Shaping a nanobody against bacterial phosphoglycolate phosphatase

A binder for this site on bacterial phosphoglycolate phosphatase faces a mixed chemical problem. It must cover leucine and phenylalanine side chains on the target's helices while accommodating nearby carboxylates and a polar loop, groups that are costly to remove from water unless they find new partners.

The target sequence: MDIRGVIFDLDGTLLDTLEDLADAANASLAHFGFPGHATNAYRYFVGEGLSILIERILPEKNRSQAEITSCMDIFLQVYGKKWDVKSKPYAGILEMLQQLQDVGLQLGILSNKPHAFTQLCVQRYFPTNTFAFIYGQREGTPKKPDPAGALEIAALMKLQPHEIVYVGDTATDMQTGNKAGMFTLGVLWGFRDRQELEINKANKIISHPSEIFTHVNRNR

The starting nanobody: DVQLVESGGGLVQAGGSLRLSCAASGFTISTYDMYWGRQAPGKGREWVSGIMRRGGIKAYASSVKGRFTISRDNAKNTLYLQMNNLKPEDTALYYCAREENGIRRPFDYWGQGTQVTVSS

Predicted starting complex, target first:
């Protein structure tokens, strides 16, 4: 089975965005007089889309839909100005992406991050034309772990799911890739730990970006 | 049919300002996420600034943050880009775009663009 495409999550997989997300989230909480969280706690809040992130950070008594919407609006205003302050690619990511391109693989991104910020982050931190297909969360589309986004990228690549590796750092990513019929690589440098990836049936778990090329090249 | 028509480009000295307009027809601008992009000679397309349908929430590329302001006028079905403190590296063909709903290739619906040239 030849691998001919790779689909990546963004936050916690390609980009270390934790501090910028946490800073914007804590600013939105402070706007409403609520306590913030330690930056590291955000590892467990991020990955299932913005509305779920906001619900999780709000006090349990303050999770009505109106409260989530109001807090989310402030978060987006802050993040819109400060999405690029501390964010950076993880060590080894840029080299790995170049290696994949050099052997002719198609690369894509599927993120539950709002689509505008997904586009901005990719443009800011990666060379032009690194990714053929870049999708964040859009209105009216299913978010991960629904496999629809991954399957759409596969169709645009003109590839079958078994020709694609899905790379991510969370349960949501493992569920997405598995439901899409793709080979799942769980990464340890991101937001979540080995146990979460194992419970969610990652096909392989890796600790460095160079292992992505090693896996893909061995299966060519 | 969907149409996006940009205007307001021109030649301007560094440090100057321009206001770009994008008149939309065939759809209601407030029901889509909208953005400005640009393409300099010999370079790929660059995402410049967007405005979300939700609450008019705005995002800016790092290279223009603090200098450019996106806005829209829903009554006129028109998107705007106020560009201040222009630099020679802002020289490009500027186009407005409608972000497609659903999961699609990154090629959204675009206008033909308006040229901005910033002299030293």

Residues are numbered sequentially along each chain, not by an antibody scheme. All structures and outcomes here come from computation, and none from an assay.

At the start, the binder's framework lays Trp47 against target Ala116 and Leu120 and pairs Lys65 with target Asp84. In CDR2, Met52 and Ala59 meet target Phe117, Ile57 meets target Leu76, and Arg54 forms a salt bridge with target Asp73. CDR3 reaches target His115 and Glu152. Each design is made from, and compared with, the best so far, called the incumbent.

Here arginine in place of Ala59 in CDR2 is examined. Predicted binding is greatly diminished. Alanine's methyl group rests against target Phe117, whereas the arginine design cannot be placed reliably on the target. A long, charged side chain probably fits poorly against this nonpolar surface.

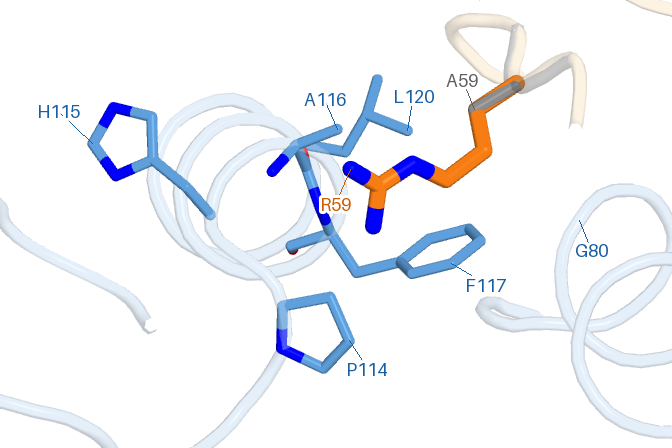
Arginine (orange) in place of Ala59 (gray), laid onto the earlier pose, with target residues in blue, including Ala116, Phe117 and Leu120. Each close-up shows one of several predicted models, with close polar atoms joined by dashes; only those that persist from model to model count as bonds in the text.

Alanine in place of Gly55 in CDR2 is predicted to render the binder more potent at binding than the incumbent. Glycine has no lasting contact, and alanine only grazes target Asp73. Elsewhere, binder Trp47 gains contact with target Gln119, binder Arg54 meets target Met72, and the backbones of binder Gly102 and target Glu139 form a hydrogen bond. The methyl group may act by restricting the loop's flexibility while adding little bulk. This design becomes the incumbent.

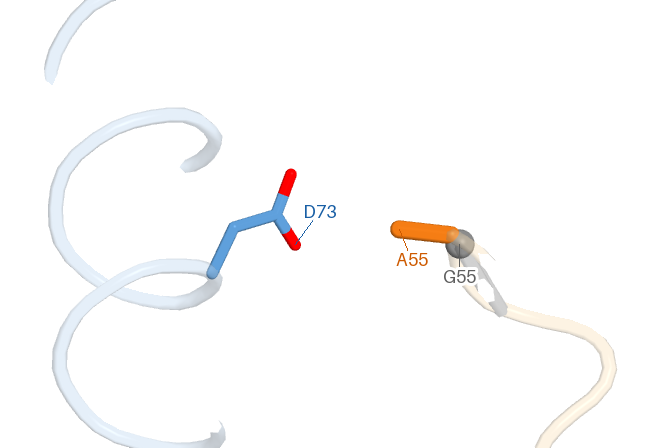
Alanine in place of Gly55, with target Asp73.

The design with aspartate in place of Glu100 in CDR3 shows a loss in computed affinity. Glutamate merely brushes target Arg138, while aspartate makes a backbone hydrogen bond to it. However, binder Trp47, Gly102 and Ile103 lose their respective contacts with target Ala116, Glu139 and Pro142. The charge is unchanged, so the shorter side chain may shift the loop at its neighbors' expense. Glu100 stays.

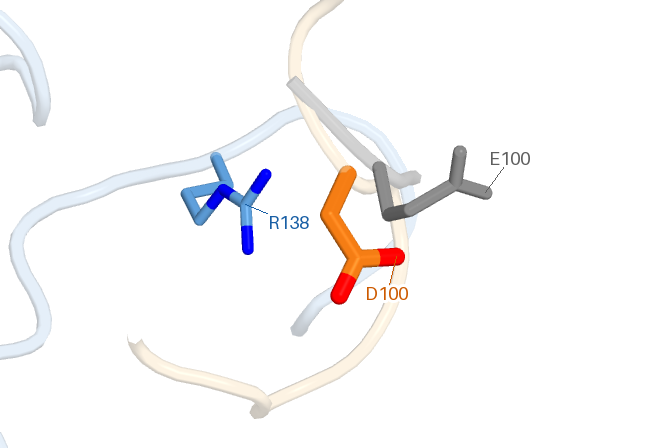
Aspartate in place of Glu100, with target Arg138.

It would seem that leucine in place of Phe107 in CDR3 leaves predicted affinity about where it was. A faint contact with target Leu156 disappears, as do the backbone hydrogen bonds from binder Gly102 to target Glu139 and from binder Pro106 to target Tyr135. These bonds appear dispensable here, a warning against equating every contact with strength. The incumbent stands.

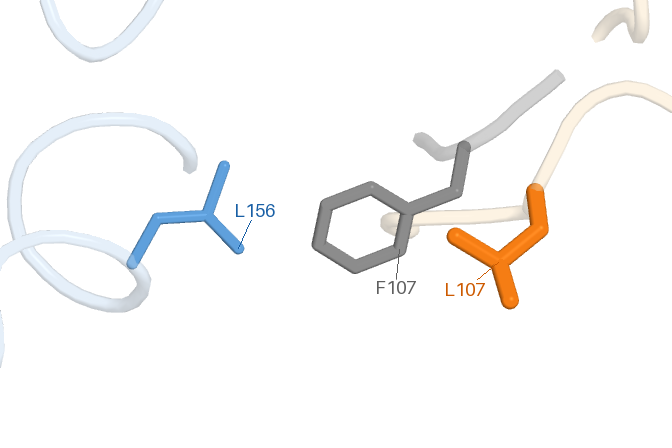
Leucine in place of Phe107, with target Leu156.

Here methionine in place of Ala55, glycine in place of Asn101, serine in place of Gly102 and phenylalanine in place of Pro106 are examined together. Modelled binding is greatly diminished. Met55 presses against target Asp73, Gly101 skims target Thr141, and binder Arg53 gains a salt bridge to target Glu139. In CDR3, however, position 102 loses its bond to target Glu139, Ile103 leaves target Pro142, and position 106 releases target Tyr135 and Leu156. Crowding in CDR2 or a rearranged CDR3 could be responsible, and none of the mutations is kept.

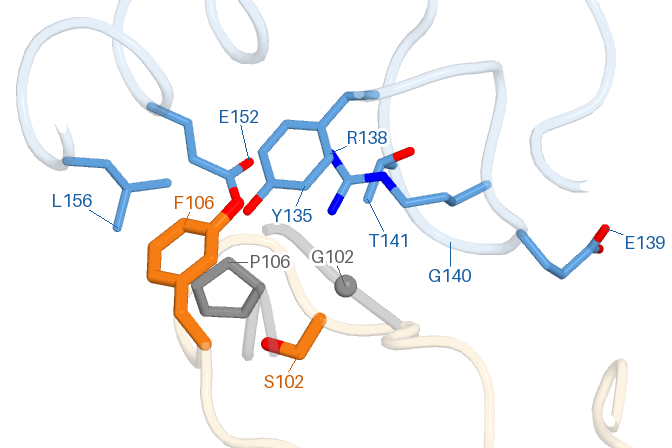
Phenylalanine in place of Pro106 and serine in place of Gly102, with target residues including Tyr135, Glu139 and Leu156.

Leucine in place of Pro106 is expected to leave the binder about as potent at binding as the incumbent. Proline lies against target Leu156 and makes a backbone hydrogen bond to target Tyr135. Leucine only brushes target Tyr135 and Arg138, and binder Ile103 loses target Ala148. The sparser contacts do not explain the even result. Proline is retained.

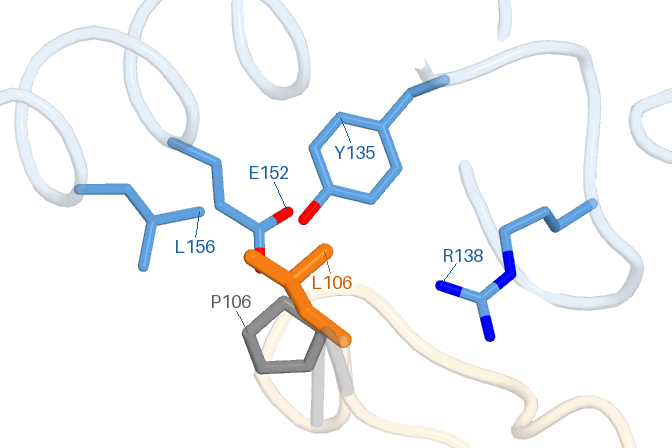
Leucine in place of Pro106, with target Tyr135, Arg138, Glu152 and Leu156.

The design with lysine in place of Ile57 in CDR2 shows a large loss in predicted affinity. Isoleucine makes a hydrophobic contact with target Leu76, and with lysine no dependable complex emerges. The site probably prefers a compact, branched hydrocarbon to a flexible chain ending in a charge. Ile57 stays.

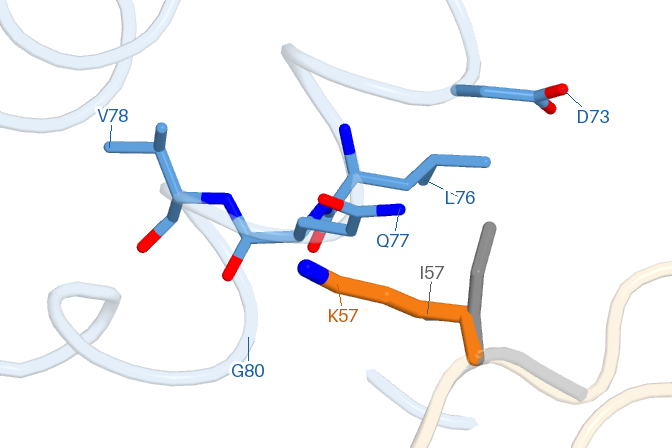
Lysine in place of Ile57, laid onto the earlier pose, with target residues including Asp73, Leu76 and Gln77.

It would seem that tyrosine in place of Glu99 in CDR3 leaves computed affinity far lower. Glutamate sits against target His115, whereas the tyrosine design has no well-defined binding position. The ring may be too bulky, or the negative charge may matter beside the histidine. The mutation is discarded.

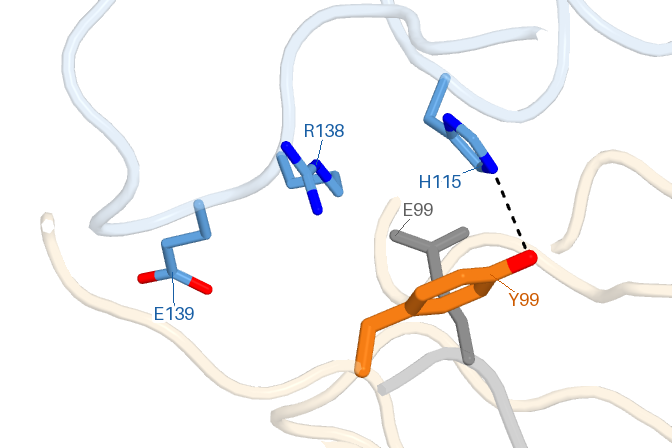
Tyrosine in place of Glu99, with target His115, Arg138 and Glu139.

Here tyrosine in place of Ala55 is examined. Predicted binding is sharply diminished. Alanine lies just within reach of target Asp73, and with tyrosine the placement of the whole binder becomes uncertain. A position that accepts a methyl group apparently need not accept an aromatic ring. Alanine remains.

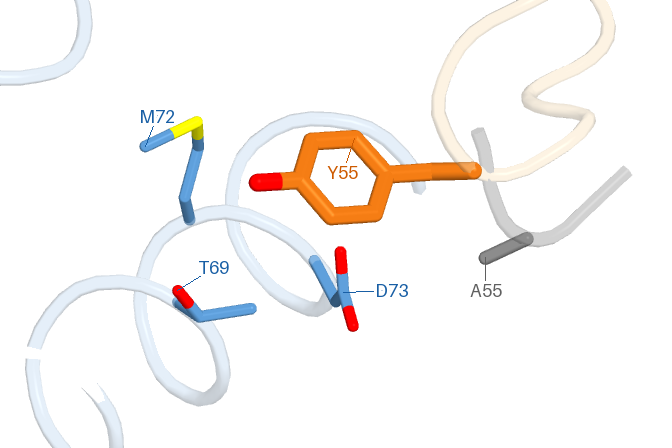
Tyrosine in place of Ala55, with target Thr69, Met72 and Asp73.

Phenylalanine in place of Ile57, arginine in place of both Glu99 and Glu100, and glutamate in place of Asp108 are predicted to render the binder far less potent at binding. In the incumbent, the first three positions meet target Leu76, His115 and, faintly, Arg138, while Asp108 has no regular partner. The new design yields no trustworthy complex. Reversing two charges near a target arginine is a plausible cause, as is added bulk at position 57, but the effects cannot be separated. The incumbent stands.

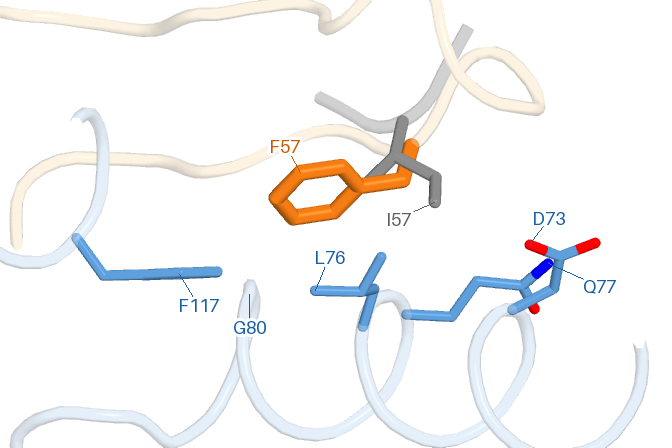
Phenylalanine in place of Ile57, with target residues including Leu76, Gln77 and Phe117.

The design with serine in place of Thr31, lysine in place of Arg53, and glycine in place of both Asn101 and Arg104 shows a gain in computed affinity. In CDR2, Lys53 forms a salt bridge with target Glu139, which arginine simply lay against. Gly101 skims target Arg138 and Thr141 as well as Glu139, and position 104, previously unengaged, grazes target Glu152. Binder Gly102 gains a backbone hydrogen bond to target Thr141, while binder Ile103 loses target Glu152. Position 31 in CDR1 still has no lasting contact. Better charge pairing and a more pliable CDR3 may both contribute, though no mutation can be credited alone. All four pass into the new incumbent.

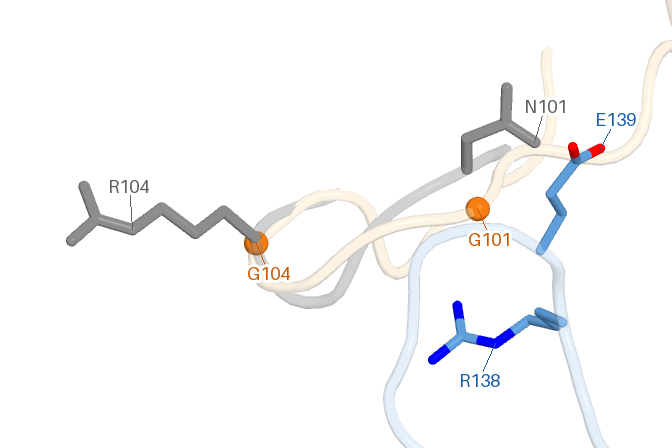
Glycine in place of both Asn101 and Arg104, with target Arg138 and Glu139.

It would seem that glutamate in place of Ala55 leaves predicted affinity much lower. Alanine's light contact with target Asp73 vanishes. Repulsion between carboxylates is plausible, but uncharged tyrosine also fares badly here, so size may be the shared difficulty. Ala55 stays.

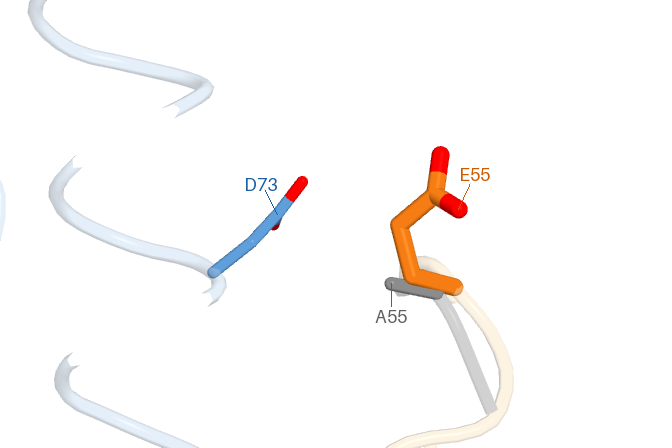
Glutamate in place of Ala55, with target Asp73.

Here asparagine in place of Asp33 in CDR1 is examined. Modelled binding is enhanced. Neither residue keeps contact with the target, yet backbone hydrogen bonds appear from binder Glu100 to target Arg138 and from binder Gly104 to target Glu152. The effect is presumably indirect: removing a negative charge may help CDR3 settle, or ease the approach to the target's acidic groups. This design becomes the incumbent.

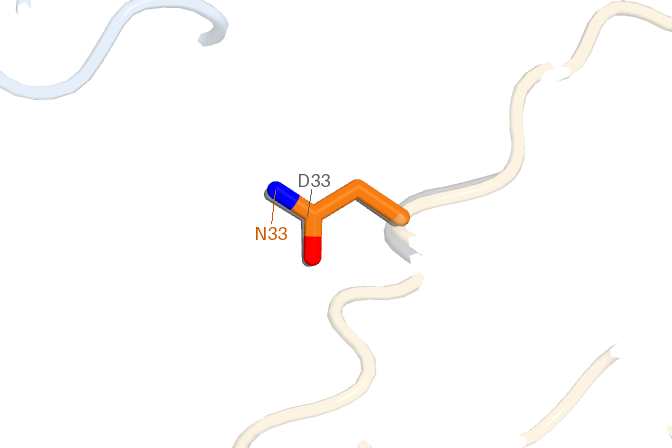
Asparagine in place of Asp33, with no target residue near enough to be drawn.

Methionine in place of Pro106 is predicted to leave the binder about equally potent at binding. It preserves the backbone hydrogen bond to target Tyr135 and the contact with target Leu156, and also lies against target Tyr135 and Glu152. Binder Ile57 gains target Gln77, while binder Ile103 loses target Ala148. Like leucine, methionine suggests a tolerant position where extra contact earns little. Proline is kept.

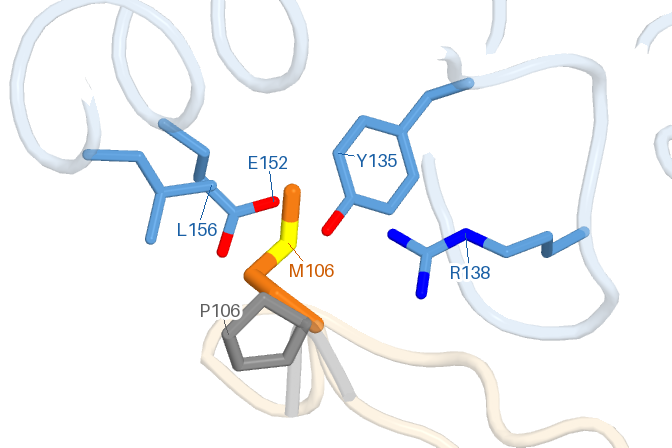
Methionine in place of Pro106, with target Tyr135, Arg138, Glu152 and Leu156.

The design with arginine in place of Glu99, leucine in place of Gly101, threonine in place of Ile103 and arginine in place of Phe107 shows a large loss in predicted affinity. In the incumbent, these CDR3 positions respectively meet target His115, brush the target loop around Glu139, and cover target Ala148 and Leu156. After mutation, no reliable arrangement is found. Every design that replaces Glu99 fares badly, which casts suspicion on that change, but the other three may share the blame. The mutations are dropped.

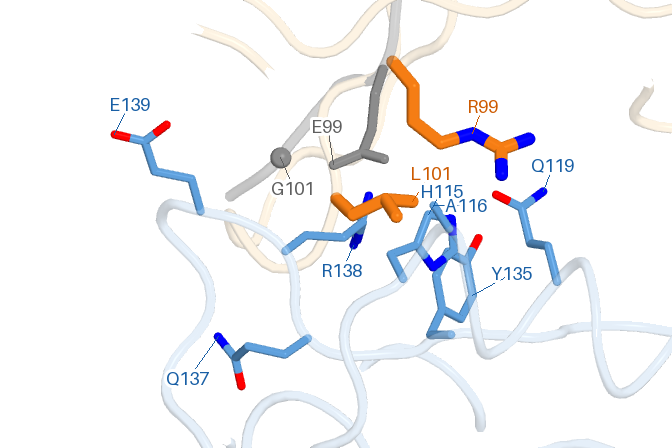
Arginine in place of Glu99 and leucine in place of Gly101, laid onto the earlier pose, with target residues including His115, Arg138 and Glu139.

The best design overall is the one that introduces Asn33, and it also carries Ser31, Lys53, Ala55, Gly101 and Gly104. Its predicted binding is far better than that of the starting nanobody, and its interface is modelled with confidence.

Its sequence: DVQLVESGGGLVQAGGSLRLSCAASGFTISSYNMYWGRQAPGKGREWVSGIMKRAGIKAYASSVKGRFTISRDNAKNTLYLQMNNLKPEDTALYYCAREEGGIGRPFDYWGQGTQVTVSS

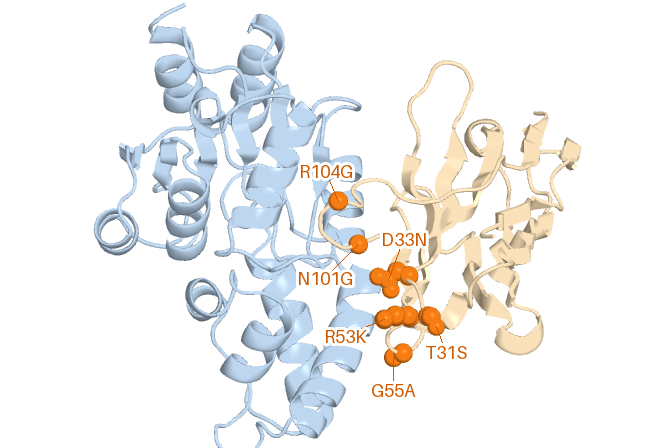
The final complex, with the target pale blue, the binder pale orange and the side chains that differ from the start as orange spheres.

Against the target's helices, the predictions favor nonpolar side chains of matching size: binder Ile57 on target Leu76, and the small Ala59 on target Phe117. Binder Trp47 and Met52 extend this cover, while binder Arg54 and Lys65 pair with target Asp73 and Asp84, although these four are untested by mutation. At binder position 55, alanine is the best residue tried.

Around the target's polar loop, the predictions favor binder Glu99 beside target His115, glutamate over aspartate at binder position 100, and neutral asparagine at position 33. They also favor, as a group with Ser31, a Lys53 that pairs with target Glu139 and glycines at 101 and 104, in a CDR3 that hydrogen bonds through its backbone. Binder position 106 accepts leucine or methionine, and 107 accepts leucine, without benefit. The changes they count against are a bulky or acidic residue at binder position 55, a long positive side chain at 57 or 59, and replacement of Glu99.